# Designing a minibinder against a Neisseria DUF4410 protein

A phenylalanine in a glycine-rich loop is the landmark of this site on a DUF4410 domain-containing protein from Neisseria. Alongside the loop runs a helix bearing both nonpolar and positively charged side chains.

Target sequence, possibly one domain of the protein: MKKHTIFLAAALAAASASATEIHIAHSIPYQDESRIDRRITSECTKIGEFMSESVAKNAAKQGITVVRTAEDLSGQHTYAKIEIDSAVSAGSAYIGHSKSISIYAELIENGEVVRKTSLTRHSGGGFMGGFKGSCAVLNRTANVLGKDIAKWLGGQESR

Starting binder, 79 residues in three helices: LKLIKELIKKIQEFIDVIYEIAWDFKKKENGEDGDGGNITLEDMFEAFENIDDDDDREMVRMLLREIIETAIKVIKALQ

Structure prediction before any mutation:
């Protein structure tokens, strides 16, 4: 018990964000794009970019340097593997269109997963309510998730 | 015709984001487990005037810039 607690505390202290660069994908990918409504994946092509930029911006506010890279993350000593598990736009013109995004993330140091989380954010569905979804709403939801991920990188247990 | 449809869509996206900001304000007022409920036009005006999140402010600015840029194209096409 004490040994596991000490190692976890030391890992968090060693990951003290002032010295560590954390790499993430330039655009956060889907875990399985075939499970996502084709209208979302074909029309709302910037969700992953908004999310990635939001992680970096909000992590910087906590003194954590996040580097967005187009290269394979597995070559980096410290990186967060973040995947979008679901992106949903559902509802009708009469009751509004609910939108949500769920992600799974692992923080990896020297090939080892040191922390992991799952996060979901919902939206009110937008004013127009039409099925032809507003990608801007999903992009905003991605920004909100980016804040949640940044808090998680700072050592807060988001879930 | 395509430019006008594009302009309308960008205006719709802007309005939808203001709605979401208002929805979040209303959800906060209704408690941590509430939802935003029905959002009135007045709720949206208030939300737009009182944006307090840097990311929301940046997104709203980006959406407005896109509307302006597209509107300029429409103006040129109508000459």
């Amino acid at each position: 018990m004490k040994k596991h607690t000490i190692f976890l505390a030391a890992a968090l202290a060693a990951a003290s964000a002032s010295a560590t660069e954390i790499h993430i994908a330039h655009s956060i990918p889907y875990q399985d794009e075939s499970r996502i409504d084709r209208r979302i994946t074909s029309e709302c092509t910037k969700i992953g970019e908004f999310m990635s930029e939001s992680v970096a911006k909000n992590a910087a506010k906590q003194g954590i340097t996040v580097v967005r890279t187009a290269e394979d993350l597995s070559g980096q000593h410290t990186y967060a593997k973040i995947e979008i598990d679901s992106a949903v736009s559902a509802g009708s013109a009469y009751i509004g269109h609910s939108k949500s995004i769920s992600i799974y993330a692992e923080l990896i140091e020297n090939g080892e997963v040191v922390r992991k989380t799952s996060l979901t954010r919902h939206s009110g569905g937008g004013f127009m309510g039409g099925f032809k979804g507003s990608c801007a709403v999903l992009n905003r939801t991605a920004n909100v998730l980016g804040k949640d991920i940044a808090k998680w990188l700072g050592g807060q247990e988001s879930r | 015709l395509k430019l006008i449809k594009e302009l309308i869509k960008k205006i719709q996206e802007f309005i939808d984001v203001i709605y979401e900001i208002a929805w979040d304000f209303k959800k906060k007022e209704n408690g941590e487990d509430g939802d935003g409920g029905n959002i009135t036009l007045e709720d949206m005006f208030e939300a737009f005037e009182n944006i307090d999140d840097d990311d929301d402010r940046e997104m709203v600015r980006m959406l407005l810039r896109e509307i302006i840029e597209t509107a300029i194209k429409v103006i040129k096409a109508l000459q």

Every structure and binding outcome here is a prediction, with no measured affinity behind it. Each mutant is built on the best design so far and compared with it. Replaced residues always belong to the binder, and the partners they contact belong to the target.

## 1. p.Met44Arg/p.Asp56Leu/p.Glu58Asn

Met44, on the binder's helix 2, rests against target Phe127. On helix 3, Asp56 and Glu58 form salt bridges with target Arg140 and Lys57, respectively.

Computed binding goes down sharply, and no reliable bound arrangement emerges. Removing acids that face positive charges while adding an arginine plausibly spoils the electrostatic match, though the blame cannot be divided.

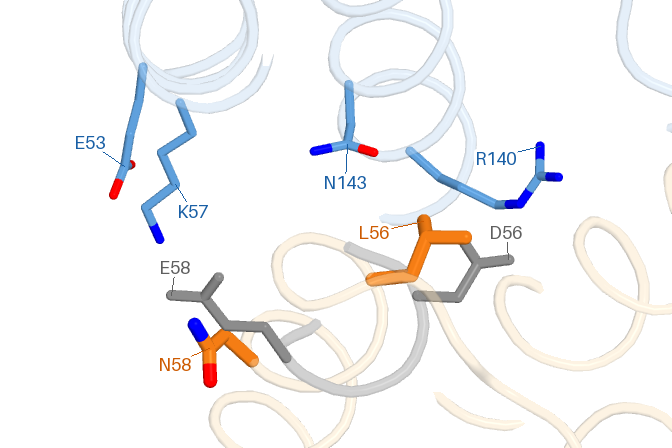
Binder p.Asp56Leu/p.Glu58Asn near target Lys57 and Arg140, with old side chains in gray, new ones in orange and target residues in blue. Throughout, dashed lines are the polar contacts of just the one model drawn; the description keeps to bonds found in a majority of the models.

## 2. p.Asp54Asn/p.Met62Lys

Both positions lie on helix 3, where Asp54 pairs with target Lys61 and Met62 leans on target Phe50.

This mutant scores below the starting design. Neither new residue keeps a stable contact. Asparagine lacks the charge for a salt bridge, and lysine is probably a poorer neighbor than methionine for an aromatic ring near basic residues.

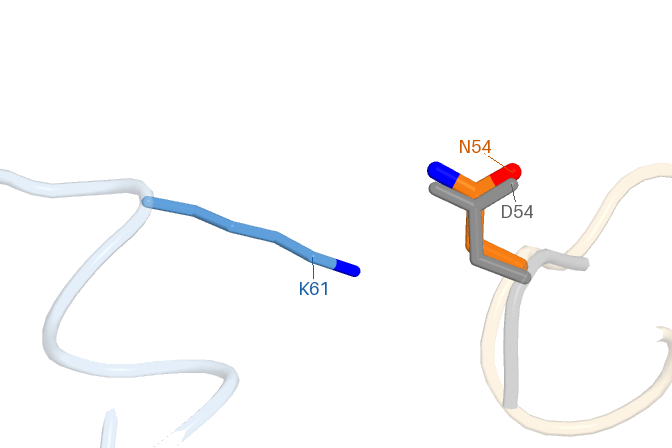
Binder p.Asp54Asn with target Lys61.

## 3. p.Glu20Asp/p.Met59Leu

Glu20, on helix 1, hydrogen-bonds to the target backbone from Gly124 to Gly126 and touches Ser123, Val137 and Arg140. Met59, on helix 3, contacts target Phe50, Asn139 and Arg140.

Predicted affinity rises, and both replacements are carried forward. Asp20 keeps the Gly124 hydrogen bond and forms a salt bridge with Arg140, while Leu59 still meets Phe50 and Arg140. The shorter acid may place its charge better between loop and helix, although leucine could also contribute.

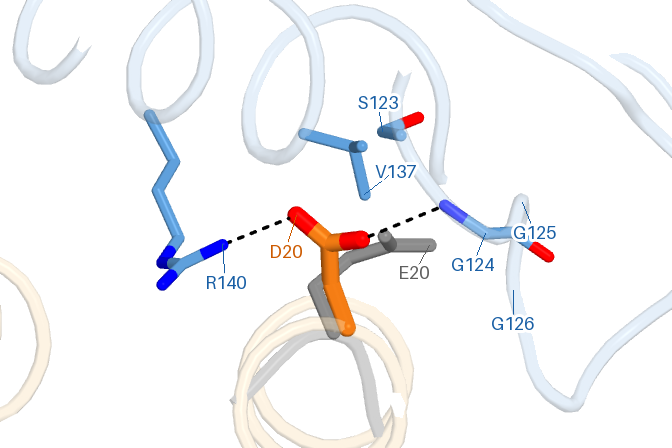
Binder p.Glu20Asp with target Ser123 through Gly126, Val137 and Arg140.

## 4. p.Tyr19Ala/p.Asp20Asn

On helix 1, Tyr19 covers target Gly126 and Phe127, and Asp20 links the Gly124 backbone to Arg140.

The pair is predicted to impair binding. Ala19 reaches only Gly126. Asn20 still bonds to Gly124, but its salt bridge to Arg140 becomes a hydrogen bond, and binder Asp16 lets go of the Phe127 backbone. Losing either the ring or the charge could account for the decline.

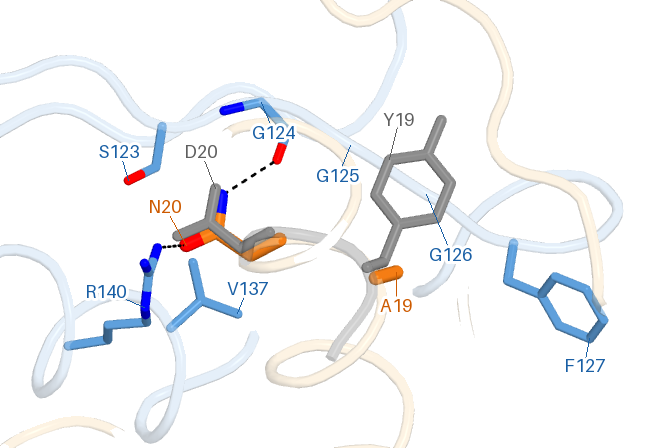
Binder p.Tyr19Ala/p.Asp20Asn with target Gly124, Gly126, Phe127 and Arg140.

## 5. p.Tyr19Ala/p.Asp55Thr

Tyr19 again starts against the target loop. Asp55, on helix 3, has a salt bridge to target Lys57, a hydrogen bond to Asn58 and contact with Asn143.

The calculation strongly disfavors this combination. Ala19 touches only Phe127, Thr55 only Asn143, and binder Asp16 again loses its bond to the Phe127 backbone. Threonine seems to surrender the acid's polar interactions without adding much packing, on top of any cost from the alanine.

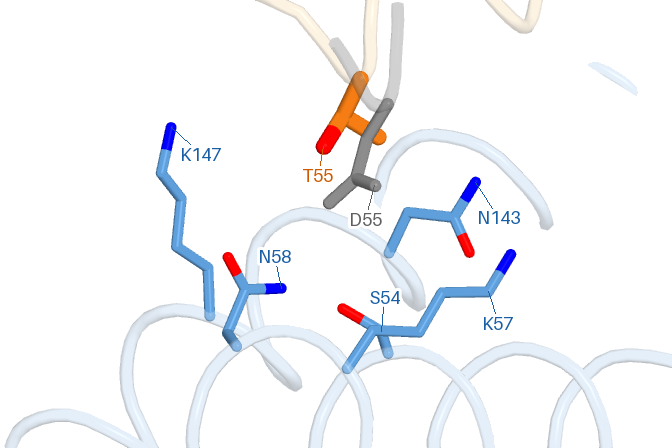
Binder p.Asp55Thr with target Lys57, Asn58 and Asn143.

## 6. p.Asp16Gly/p.Ile21Val

Asp16, on helix 1, hydrogen-bonds to the backbone of target Phe127 and Met128. Further along, Ile21 lies against target Arg140.

Predicted affinity falls. Val21 preserves the Arg140 contact, but Gly16 merely grazes Val137, and binder Ile15 comes away from Phe127. Glycine is the likelier cause, since it has no side chain to hold the loop and tends to destabilize helices.

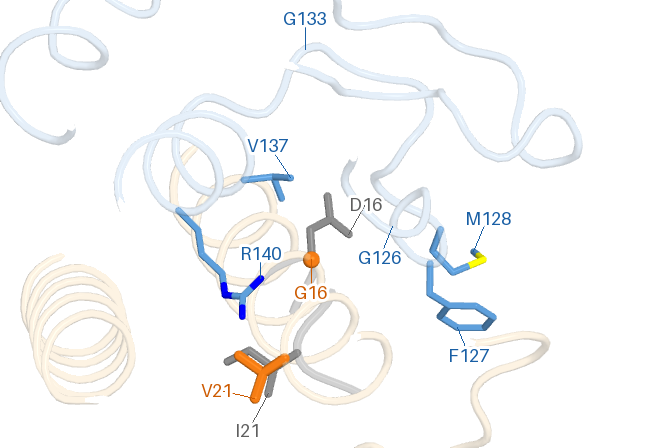
Binder p.Asp16Gly/p.Ile21Val with target Phe127, Met128, Val137 and Arg140.

## 7. p.Lys9Arg/p.Ile15Leu/p.Asp55Phe

On helix 1, Lys9 brushes target Lys132 and Ile15 contacts Phe127. Asp55 makes its polar links to target Lys57 and Asn58.

Computed binding goes up, so this becomes the best design so far. The binder settles into a shifted position, with Phe55 against target Phe50, Asn139, Arg140 and Asn143. Arg9 reaches Phe131, Leu15 stays on Phe127, and binder Glu13 gains hydrogen bonds to Ser134 and the Ala136 backbone.

A broad ring can cover both an aromatic neighbor and the flat faces of polar side chains, which may outweigh the lost salt bridge. This mutant alone cannot separate that effect from the helix 1 replacements.

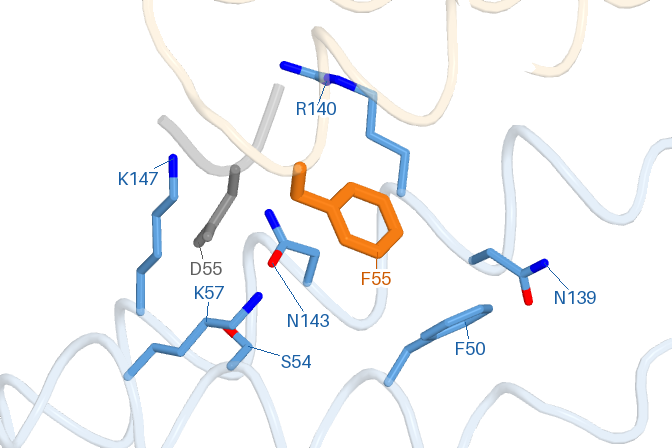
Binder p.Asp55Phe with target Phe50, Asn139, Arg140 and Asn143.

## 8. p.Leu41Phe/p.Val60Ser

Leu41, on helix 2, touches target Phe127, whereas Val60, on helix 3, has no lasting partner on the target.

The calculation favors this mutant, and both replacements stay. Neither Phe41 nor Ser60 holds a steady contact with the target, though binder Leu59 now meets Ala136. The contacts do not really explain the gain; altered packing within the binder is one possibility.

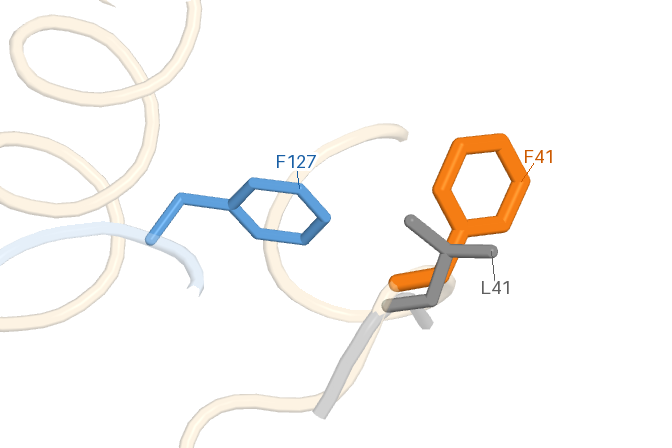
Binder p.Leu41Phe with target Phe127.

## 9. p.Val17Trp/p.Phe55Asp

Val17, on helix 1, sits against target Ala136. Phe55 occupies the patch around target Phe50 and Arg140.

The result scores far below the best design so far, and the binder moves. Trp17 extends to Phe50, Asn139 and Arg140, while Asp55 turns to Asn58, Lys61 and Lys147. Binder Arg9 loses Phe131. A ring arriving from helix 1 apparently cannot stand in for Phe55, and its bulk may itself displace the helix.

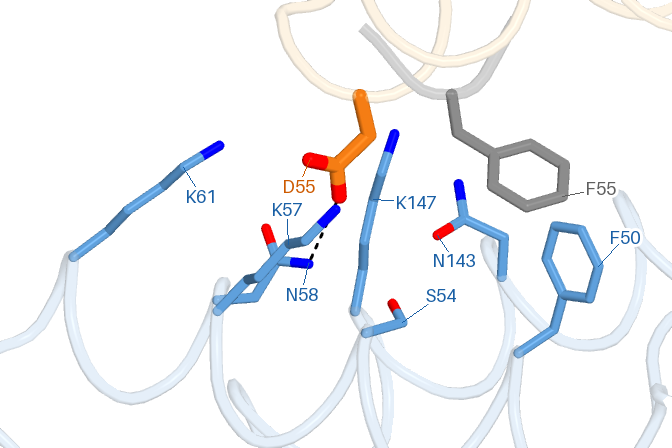
Binder p.Phe55Asp with target Phe50, Asn58, Lys61 and Lys147.

## 10. p.Tyr19Ser/p.Met44Trp

Tyr19 now spans target Gly124, Gly126 and Phe127, and Met44 also touches Phe127.

Computed binding goes down. Ser19 gains a hydrogen bond to the Phe127 backbone but no longer reaches Gly124, and Trp44 remains on Phe127. Glycines leave the backbone open to a flat ring, so serine may cover it too sparsely. Crowding by tryptophan is also possible.

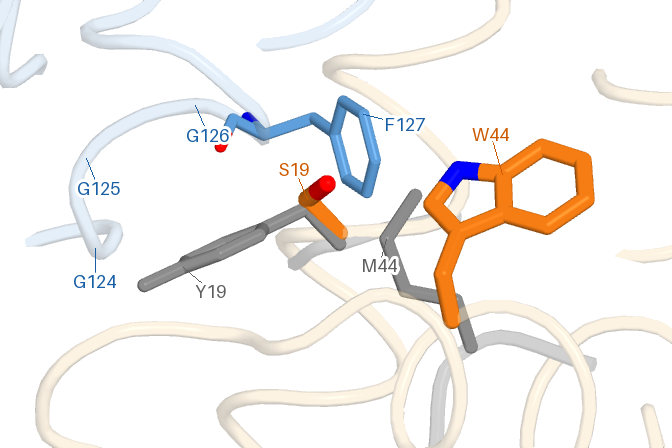
Binder p.Tyr19Ser/p.Met44Trp with target Gly124 through Phe127.

## 11. p.Glu13Leu/p.Trp23Arg

On helix 1, Glu13 hydrogen-bonds to target Ser134 and the Ala136 backbone, and Trp23 rests on Gly124.

Predicted affinity is essentially unchanged, and the replacements are not kept. Leu13 contacts Met128, Gly133 and Ala136, while Arg23 touches Ser123 and bonds to the His122 backbone. Binder Arg9 leaves Phe131 for the like-charged Lys132. Gains and losses may roughly cancel.

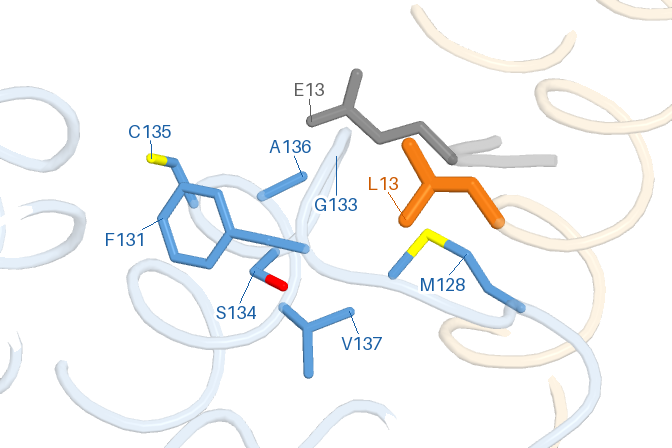
Binder p.Glu13Leu with target Met128, Gly133, Ser134 and Ala136.

## 12. p.Asp16Glu/p.Leu59Asp

Asp16 holds the backbone of target Phe127 and Phe131 and touches Gly130. Leu59 lies on target Ala136.

These replacements are predicted to impair binding. Glu16 abandons the backbone for a salt bridge with Lys99, a hydrogen bond to Ser134 and contact with Val137. Asp59 only skims Ala136. The longer acid may overshoot the loop, and a charge at 59 is probably ill suited to a nonpolar spot.

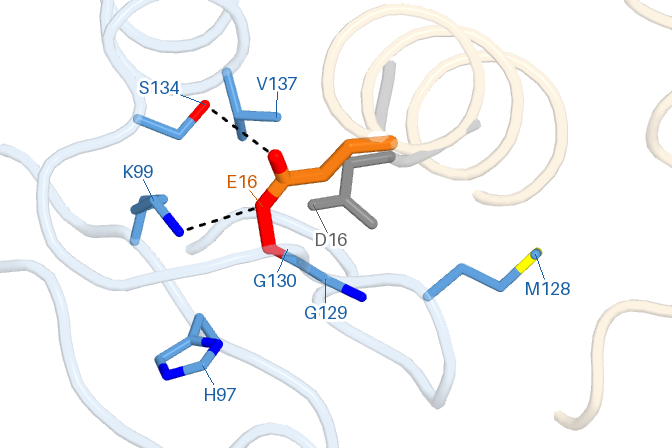
Binder p.Asp16Glu with target Lys99, Gly130, Ser134 and Val137.

## 13. p.Phe25Arg/p.Phe55Asp

Phe25, on helix 1, has no consistent contact with the target, while Phe55 covers target Phe50, Asn139, Arg140 and Asn143.

Predicted affinity falls steeply. Arg25 finds no stable partner, and Asp55 returns to Lys57, Asn58 and Asn143. The binder shifts, with its Arg9 and Gln12 both losing Phe131. The ring at 55 may therefore help position helix 1 too, although Arg25 could disturb the binder's own fold.

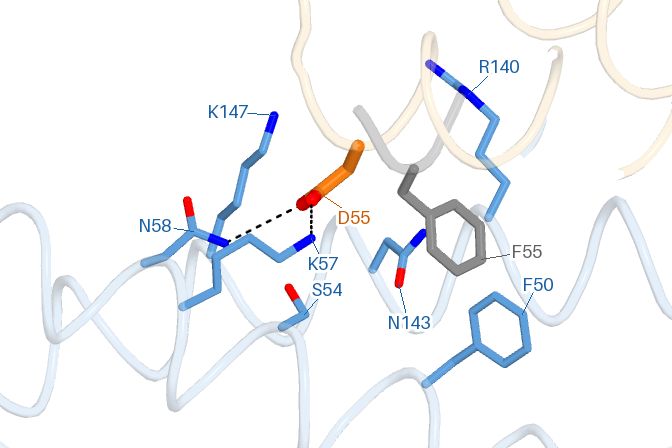
Binder p.Phe55Asp with target Phe50, Lys57, Asn58 and Asn143.

## 14. p.Arg9Val/p.Trp23Leu/p.Asp53Gln

Arg9 touches target Phe131, and Trp23 touches Gly124. Asp53, in the loop before helix 3, pairs with target Lys147.

This mutant scores below the best design so far. Val9 still meets Phe131, but Leu23 hardly reaches Gly124 and Gln53 has no steady partner. Binder Asp16 also loses its bond to the Phe131 backbone. The missing salt bridge and a looser hold on the loop are both plausible causes.

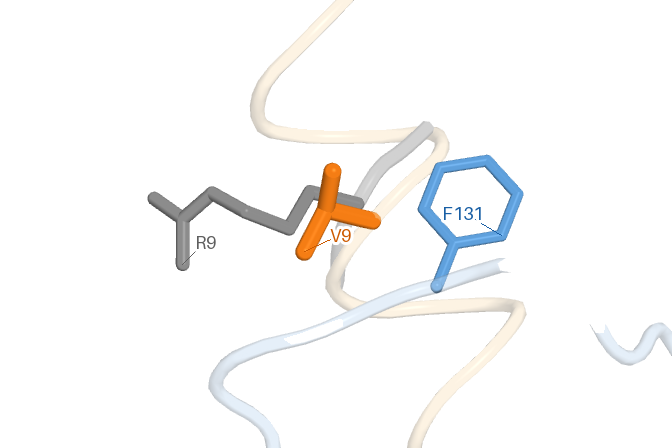
Binder p.Arg9Val with target Phe131.

## 15. p.Asp20Pro/p.Phe55Ala

Asp20 forms salt bridges with target Arg121 and Arg140 and bonds to the Gly124 backbone. Phe55 lies on the target helices around Phe50 and Asn143.

Computed binding goes down drastically, leaving no trustworthy pose to inspect. Proline removes the charge and probably distorts helix 1, while alanine strips away the ring. Either could be enough.

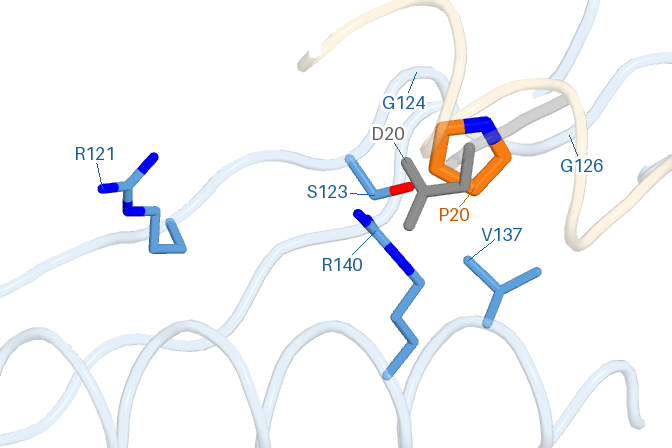
Binder p.Asp20Pro with target Arg121, Gly124 and Arg140.

## 16. p.Tyr19Trp/p.Asp54Asn

Tyr19 lies across target Gly124, Gly126 and Phe127. Asp54 by now makes only glancing contact with target Lys57.

The mutant is heavily disfavored by the calculation. Trp19 touches the same residues as tyrosine, Asn54 has no steady contact, and binder Trp23 loses Gly124. Such modest changes do not explain so large a drop. The bigger ring may fit awkwardly, or the charge at 54 may matter at a distance.

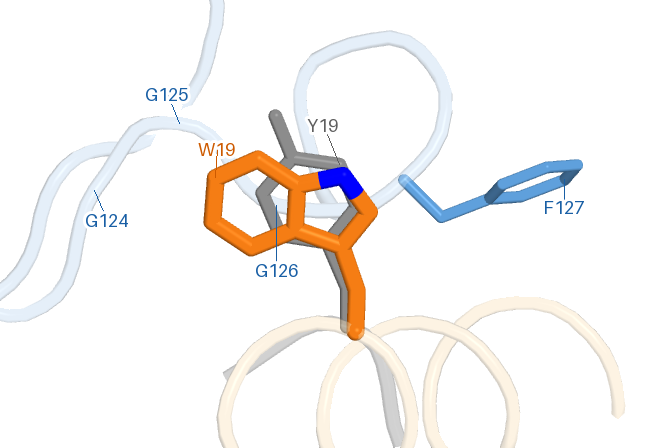
Binder p.Tyr19Trp with target Gly124 through Phe127.

## 17. p.Glu13Asp/p.Phe55Val

Glu13 hydrogen-bonds to target Ser134 and the Ala136 backbone, and Phe55 spans the patch from target Phe50 to Asn143.

Predicted affinity falls a long way. Asp13 touches Ala136 without those hydrogen bonds, Val55 reaches only Asn143, and the binder slides away from Phe131. Both side chains appear too short. Leucine at 13 was tolerated in mutant 11 without the hydrogen bonds, which points more toward the loss of Phe55.

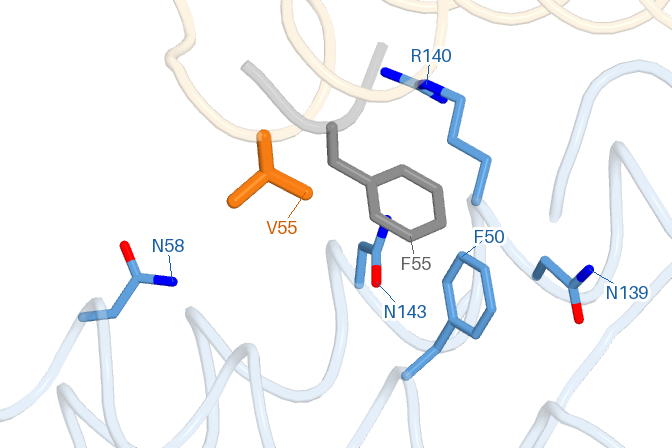
Binder p.Glu13Asp's partner replacement, p.Phe55Val, with target Phe50, Asn139, Arg140 and Asn143.

## What this target wants from a binder

The best design overall is mutant 8, carrying p.Lys9Arg/p.Ile15Leu/p.Glu20Asp/p.Leu41Phe/p.Asp55Phe/p.Met59Leu/p.Val60Ser. Its computed binding is far above that of the starting design, and its interface is modelled with confidence.

Final sequence: LKLIKELIRKIQEFLDVIYDIAWDFKKKENGEDGDGGNITFEDMFEAFENIDDDFDRELSRMLLREIIETAIKVIKALQ

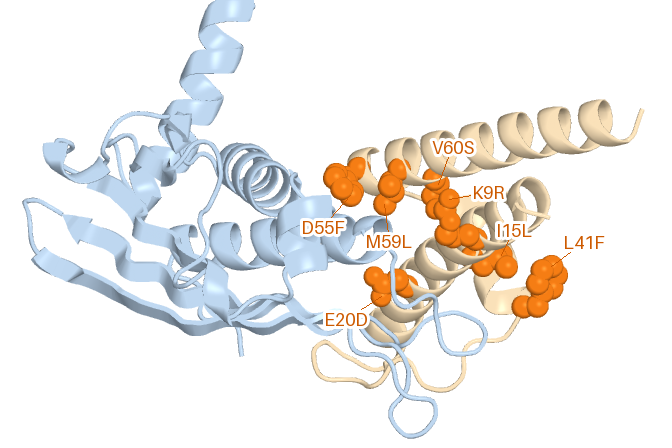
The final complex, with the target in pale blue, the binder in pale orange and side chains that differ from the start as orange spheres.

No replacement was tested alone, so these preferences are inferred from combinations. The predictions favor acids facing the target's basic residues: binder Asp20 and Asp24 toward Arg121 and Arg140, Asp56 toward Arg140, and Asp53 toward Lys147. Along the glycine-rich loop, they favor short aspartates at binder positions 16 and 20 to bond with the backbone, and tyrosine at 19 to cover it. Binder Leu15 and Met44 supply nonpolar contact with Phe127.

On the target's helices, the calculations prefer phenylalanine at binder position 55, against Phe50, Asn139, Arg140 and Asn143; every mutant that gives it up scores far lower. Moderate nonpolar side chains, binder Val17, Leu59 and Leu63, surround target Ala136. Positions 13 and 23 look more accommodating, at least when changed together to leucine and arginine.

The predictions argue against neutralizing the binder's acids without adding packing in return, putting glycine or proline in helix 1, placing a charge at 59, or exchanging Tyr19 for alanine, serine or tryptophan.